Side-chain swaps in a nanobody against beta-hydroxyacyl-ACP dehydratase

The target was beta-hydroxyacyl-ACP dehydratase from Companilactobacillus.

Target sequence: MTTKPENLIPQRYPFEFIDKFVRVEAGVEASAIKLISINEWFFSQDNPNNLIVPRPFVIEMMAQTGVGAILSLHEGENLNVFFGGIRNAMFFKDIVPGDVLNITVKMKKIKGKVGLGSGIVLRNEVVICKADLIFIIEG

Starting nanobody, numbered sequentially along the chain: QVQLVESGGGLVQAGGSLRLSCAASGITLRGAVNAWYRQDPGKQRALVARIMMFGTINYDDSVKGRFTISRDNAKNTVHLQMNSLKPEDTAVYYCNAEDLYDDIDYWGQGTQVTVSS

The two are predicted to dock like this:
Amino acid sequence: MTTKPENLIPQRYPFEFIDKFVRVEAGVEASAIKLISINEWFFSQDNPNNLIVPRPFVIEMMAQTGVGAILSLHEGENLNVFFGGIRNAMFFKDIVPGDVLNITVKMKKIKGKVGLGSGIVLRNEVVICKADLIFIIEG
Amino acid sequence: QVQLVESGGGLVQAGGSLRLSCAASGITLRGAVNAWYRQDPGKQRALVARIMMFGTINYDDSVKGRFTISRDNAKNTVHLQMNSLKPEDTAVYYCNAEDLYDDIDYWGQGTQVTVSS
Repeated sequence: MTTKPENLIPQRYPFEFIDKFVRVEAGVEASAIKLISINEWFFSQDNPNNLIVPRPFVIEMMAQTGVGAILSLHEGENLNVFFGGIRNAMFFKDIVPGDVLNITVKMKKIKGKVGLGSGIVLRNEVVICKADLIFIIEG
Repeated sequence: QVQLVESGGGLVQAGGSLRLSCAASGITLRGAVNAWYRQDPGKQRALVARIMMFGTINYDDSVKGRFTISRDNAKNTVHLQMNSLKPEDTAVYYCNAEDLYDDIDYWGQGTQVTVSS
């Protein structure tokens, strides 16, 4: 199942850190792709020879992927999902222009207004970032 | 509870073929790394073939061109087609699934493959 982020959910949600969803299993798991362009807004103009994606934006890629998994469970509902934080983030490799990232998030638990997920970012099938993700769900 | 169950092993003459199957429950193989390992008598398990989460496949050099790993996402199974079998392929073959989110490996009980001269 491949869909553009803006077509997945009726609520307006800015999915600016992912290009498209590759697979969505509602409330369980979602995978997305992000292509890293040299022209991404988050690269510094002051140091053009050292273009590395800042870590907070890698976390946001995982967060947006996880939001997709949660919102797809409640398709058609007026639901707000907020990224509530991270735990145990690990960054193994720098990410640079030209990289194609697979981002996948597995929901471990959705209870009440809280979602707990596990996110990984892969490049060429190698895990390059991991984090535990916390989501706040408000209906 | 995650469970992996291998089948398809047995006795075969050199040059013959076998198809191993691994059925999984409690884990979705599409969201994992799936592999076949083998263990020769008195040795440690060695990788034979691996299919990654997004479809990339790796083979041990000794089996390239003879063995084929595949995954059936609808049936939640992984297979190893073994052609042109040699006596040195004799081993217990194990199905493995790795959950990359938690770094947990799951193992089947193994199936014996015996290749006679």

All structures and outcomes were computed rather than measured, with each effect drawn from a comparison of predicted interfaces.

With D102N, the complex was predicted to be far looser than with the starting design. In CDR3, the binder's D102 had formed a salt bridge with target K108. Asparagine has nearly the same shape but no charge, so weaker attraction to this lysine-bearing patch was a possible cause. The mutant could not be placed reliably on the target, and the starting design remained the running best.

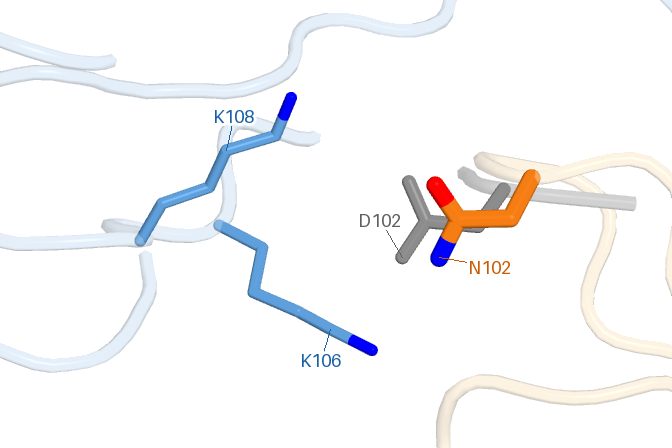
D102N near target K106 and K108, with the old side chain in gray, the new one in orange and target residues in blue. Dashes in these pictures mark polar contacts in a single prediction; some don't hold up in repeat predictions, and the text doesn't count them.

For M52V+D103N, predicted affinity was flagged as sharply down. Binder M52, in CDR2, had rested against target E125, while binder D103 had paired with target K130. No dependable binding geometry emerged. The shorter, branched valine may have fallen short of E125, and asparagine could not have kept an ion pair, but the two effects were not separated. Neither swap was kept.

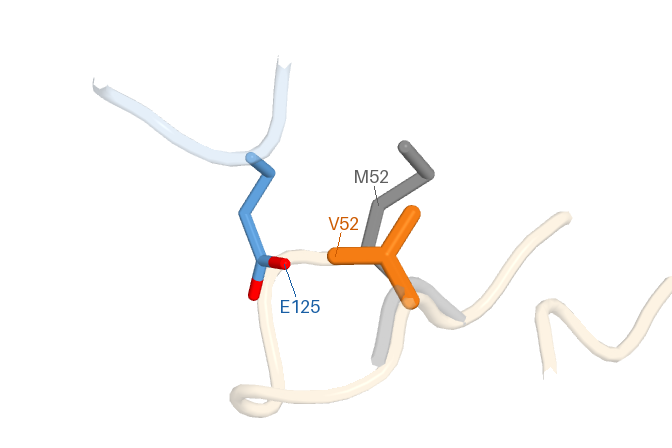
M52V beside target E125, overlaid on the earlier design's pose.

Following A32L+M53T+Y101F, the modelled complex showed badly impaired binding, and the mutant was discarded. Binder Y101 had lain across target T104, V105, K106, S118 and I120 and hydrogen-bonded to E29 and T104. Phenylalanine keeps the ring but lacks the hydroxyl, which made lost hydrogen bonds a plausible explanation. However, binder M53 had made a backbone hydrogen bond to target E125 that a branched threonine might have disturbed, and leucine added bulk at binder A32, which had no stable target contact.

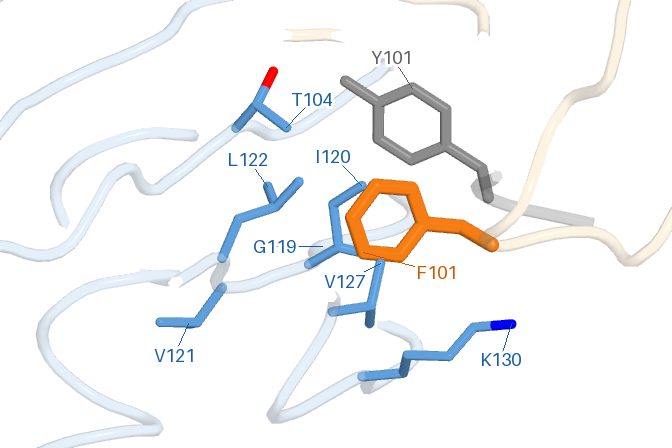
Y101F on the earlier design's pose, with target residues including T104, I120, L122, V127 and K130.

Where M52L was made, the binder's expected affinity fell steeply. This swap isolated the methionine that lay against target E125, and the leucine version had no well-defined placement. Both side chains are hydrophobic, so the result suggested that methionine's reach or flexible, unbranched shape mattered more than its greasiness. M52 stayed.

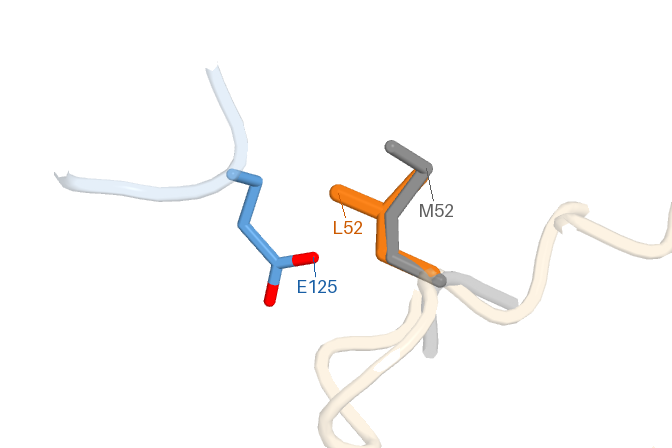
M52L next to target E125.

Swapping in A32S+I57T gave a much weaker predicted binder, and the running best was unchanged. Neither A32 in CDR1 nor I57 in CDR2 had touched the target consistently, so the contacts did not explain the loss. Both swaps added polarity and might have altered how the nanobody supported its loops.

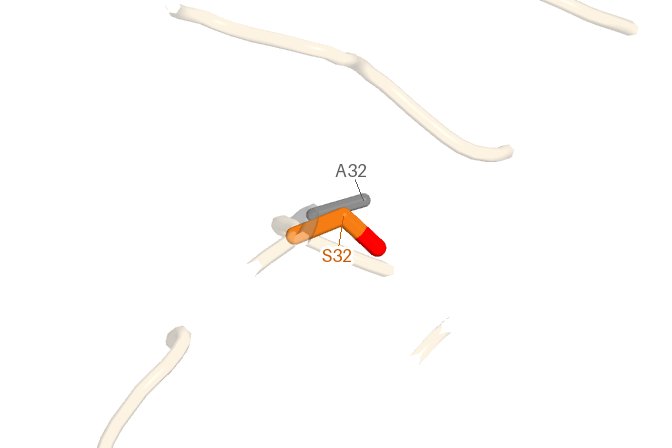
A32S superimposed on the earlier design's pose, with no target residue near enough to draw.

When M53I+E98F was tried, binding dropped heavily, per the model, and both swaps were left behind. Binder M53 had been linked to target E125 by a backbone hydrogen bond, while binder E98 had no regular partner on the target. Isoleucine branches close to the backbone and could have shifted CDR2, but with no trustworthy structure for the complex, neither swap could be singled out.

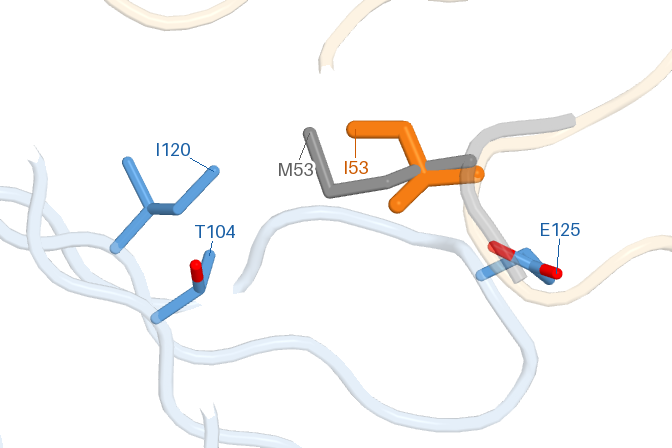
M53I with target T104, I120 and E125, laid onto the earlier design's pose.

The complex with the binder bearing T56F+D102W was predicted to be much looser than with the running best. Binder T56 had sat against target E125 and shared a backbone hydrogen bond with it, and binder D102 had paired with target K108. Large aromatic rings may have crowded these polar sites, and tryptophan also removed the negative charge, as asparagine had earlier. The pair was not carried forward.

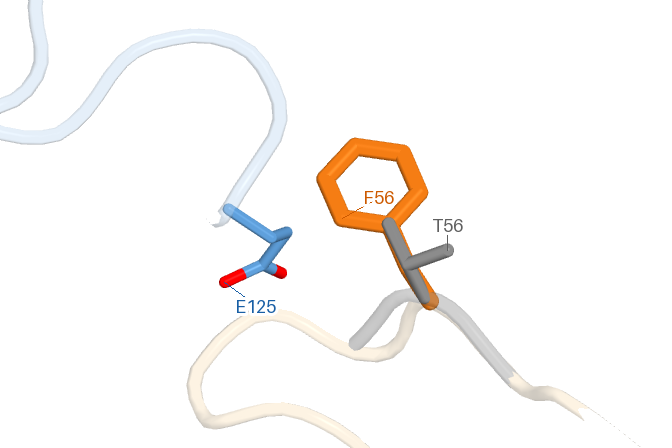
T56F near target E125, shown on the earlier design's pose.

For F54H, the computed affinity was marked down by a wide margin, so F54 was retained. This CDR2 ring had nestled against target S31, N102, L122 and E125, with a backbone hydrogen bond to E125. The histidine version found no convincing position on the target. Its smaller, more polar ring was probably a poorer match for target L122 and the surface around it.

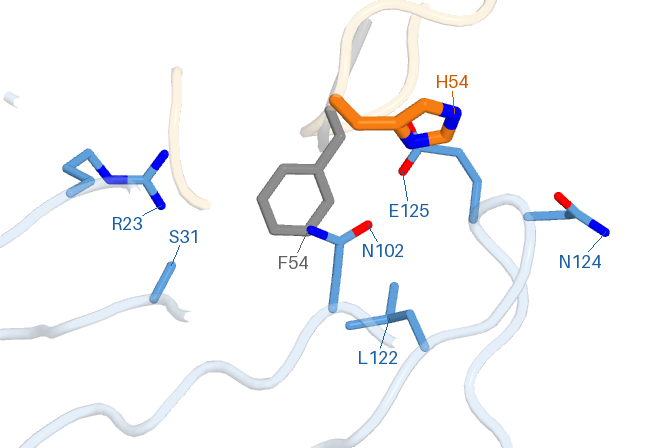
F54H overlaid on the earlier design's pose, among target R23, S31, N102, L122, N124 and E125.

Following M53K+E98Y+I104V, the complex showed improved predicted binding, and this mutant became the running best. Binder K53 kept the backbone hydrogen bond to target E125, added a salt bridge to target E29 and leaned on target T104. Lysine seemed to suit the site, with a flexible stem for packing and a charged tip for the glutamate. Binder positions 98 and 104 had no lasting target contact before or after. Even so, the gain could not be assigned to K53, because all three swaps arrived together.

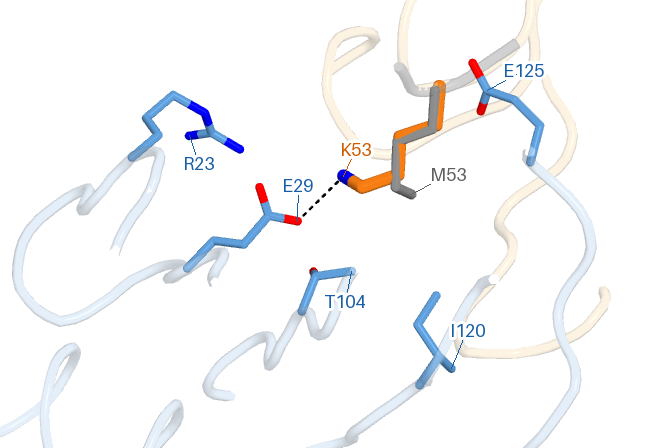
M53K with target R23, E29, T104, I120 and E125.

Where T28I+K53M was made, modelled affinity climbed, and both swaps joined E98Y and I104V in the running best. In CDR1, I28 just grazed target E25 and V28, where threonine had made no consistent contact. The restored binder M53 gave up the salt bridge to target E29 but kept the packing on T104 and the backbone bond to E125. Elsewhere, binder D102 gained salt bridges to target K106 and K108 relative to the preceding design. A positive charge at binder position 53 therefore appeared dispensable, although the share of each swap in the gain was unknown.

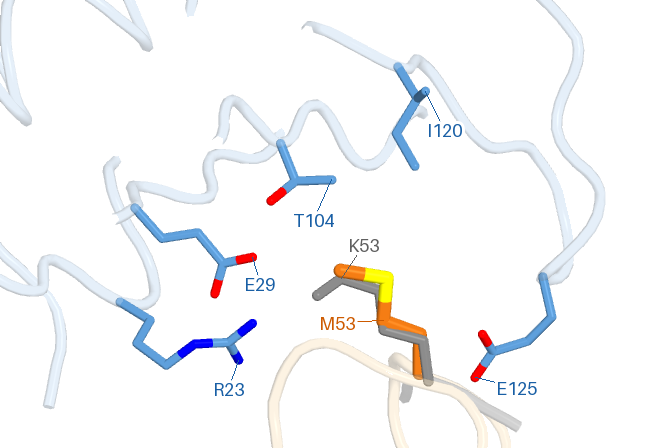
K53M surrounded by target R23, E29, T104, I120 and E125.

With I28L+M53T+Y101F swapped in, the nanobody ended up a far weaker binder in the prediction, and the running best stood. Binder I28 had only brushed the target, whereas M53 had engaged target T104 and E125, and Y101 had hydrogen-bonded to target E29, T104 and, through the backbone, K130. The mutant's own contacts could not be established. M53T and Y101F had now appeared together in two large losses, which cast suspicion on the branched threonine, the missing hydroxyl or both.

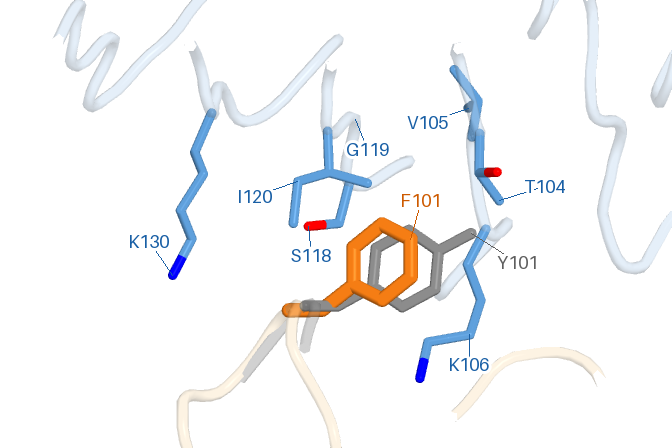
Y101F with target residues including T104, K106, S118, I120 and K130.

Y98R was tried, and binding to the target rose, per the model, so R98 was carried forward. Neither tyrosine nor arginine held a stable target contact from this CDR3 position, and binder D102 lost its salt bridges to target K106 and K108. The contacts thus did not account for the gain, though an effect on the shape of CDR3 was conceivable. The result also suggested that the earlier D102N loss involved more than one broken salt bridge.

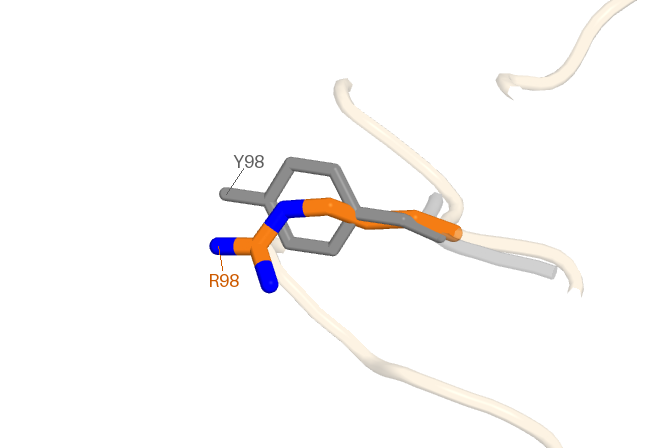
Y98R, with no target residue close enough to be shown.

The complex carrying G31H+D99Q+L100F was expected to be far looser than with the running best, and the swaps were dropped. Binder G31 had lightly touched target R23 and E29, binder D99 had formed a salt bridge with target K106, and binder L100 had rested on target V127. No reliable arrangement was found for the mutant. Histidine might have lacked room where glycine had been, glutamine removed the charge facing K106, and phenylalanine might have fitted V127 less well. Any of these could have contributed.

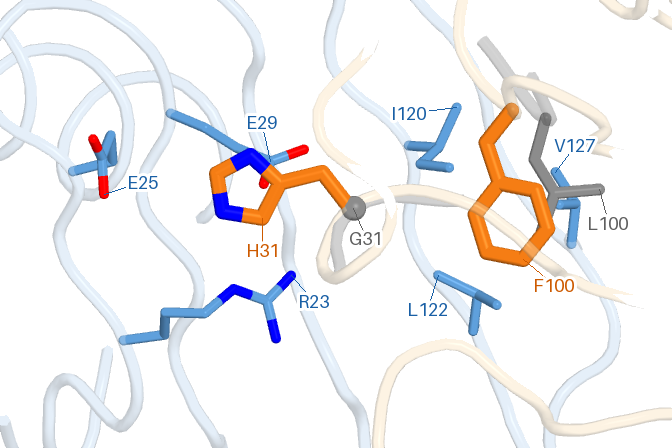
L100F and G31H on the earlier design's pose, with target R23, E25, E29, I120, L122 and V127.

For R30D+M52Y+F54Q, the predicted affinity flag pointed steeply down, leaving the running best in place. Binder R30 had lain against target R23, despite their like charges, and formed a salt bridge with target E25. Aspartate could in principle have attracted R23, but would probably have repelled E25. The other swaps replaced binder M52 and F54, each already sensitive to a single swap, so the cost of the charge reversal itself remained unclear.

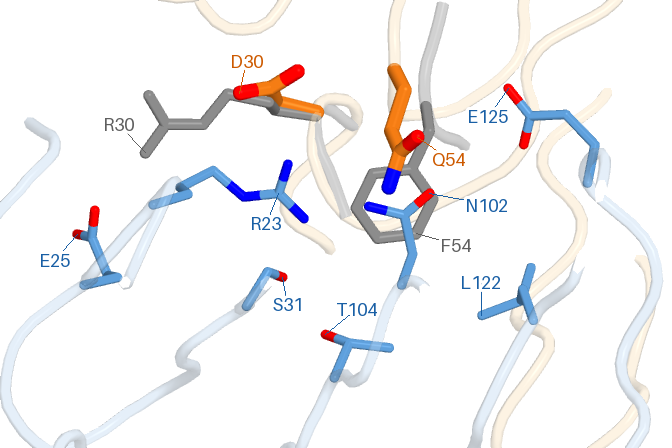
F54Q and R30D laid onto the earlier design's pose, with target R23, E25, S31, N102, T104, L122 and E125.

Following F54W, the complex showed severely impaired binding in the model, and the swap was not kept. In the running best, binder F54 had fitted against target S31, N102, T104 and L122 while holding its backbone bond to E125. The tryptophan version had no clear binding position, perhaps because its double ring was too large for the site. Together with F54H, this suggested that an aromatic ring alone was not enough, and that phenylalanine's size and nonpolar character both counted.

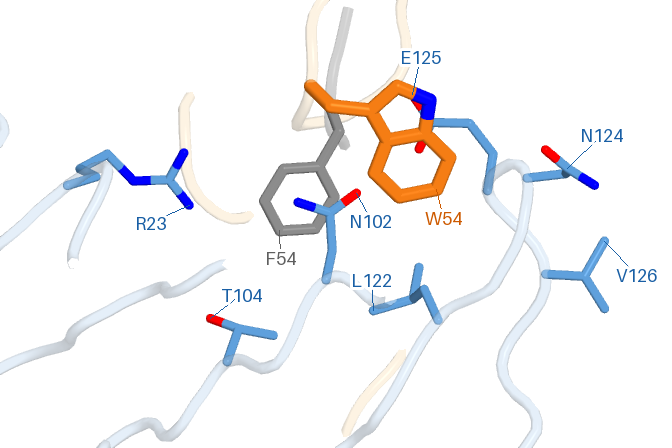
F54W superimposed on the earlier design's pose, near target R23, N102, T104, L122, N124, E125 and V126.

The best design overall carried T28I+E98R+I104V relative to the start. It was predicted to bind far better than the starting nanobody, and its interface was modelled with confidence.

Final sequence: QVQLVESGGGLVQAGGSLRLSCAASGIILRGAVNAWYRQDPGKQRALVARIMMFGTINYDDSVKGRFTISRDNAKNTVHLQMNSLKPEDTAVYYCNARDLYDDVDYWGQGTQVTVSS

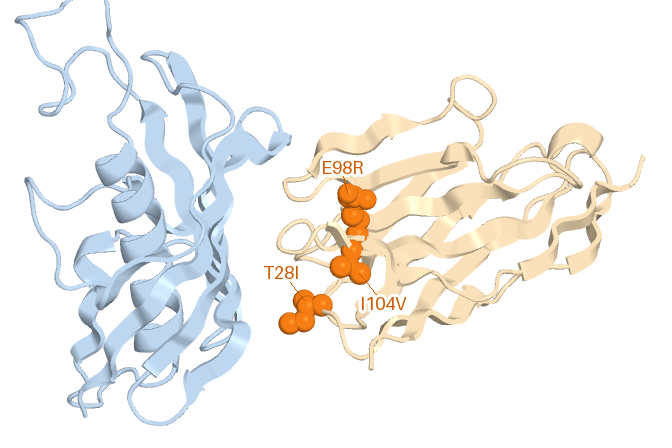
The whole final complex, with the target in pale blue, the binder in pale orange and the T28I, E98R and I104V side chains as orange spheres.

Taken together, the predictions favored a binder that held the target's loop residue E125 with CDR2 and covered the neighboring strands with both CDR2 and CDR3. In CDR2, that meant methionine at 52, phenylalanine at 54 against target L122, and backbone hydrogen bonds from positions 53 to 56 to target E125. Binder position 53 accommodated long, unbranched methionine or lysine, whereas threonine and isoleucine appeared only in combinations that fared badly.

In CDR3, the favored design kept tyrosine at 101 for packing and for hydrogen bonds to target E29 and T104, leucine at 100 against target V127, and aspartates at 99 and 103 facing target K106 and K130. Aspartate was also preferred to asparagine at binder position 102, and arginine to tyrosine at 98, although neither held a steady contact in the final complex. In CDR1, R30 supplied a positive partner for target E25.

The predictions argued most directly against leucine at binder position 52, histidine or tryptophan at 54, and asparagine at 102. On the weaker evidence of combined swaps, they also discouraged removing the binder's Y101 hydroxyl, neutralizing D99 or D103, and adding bulk at G31 or T56. They favored leaving the central contacts intact and making changes at the edge of the interface or away from it.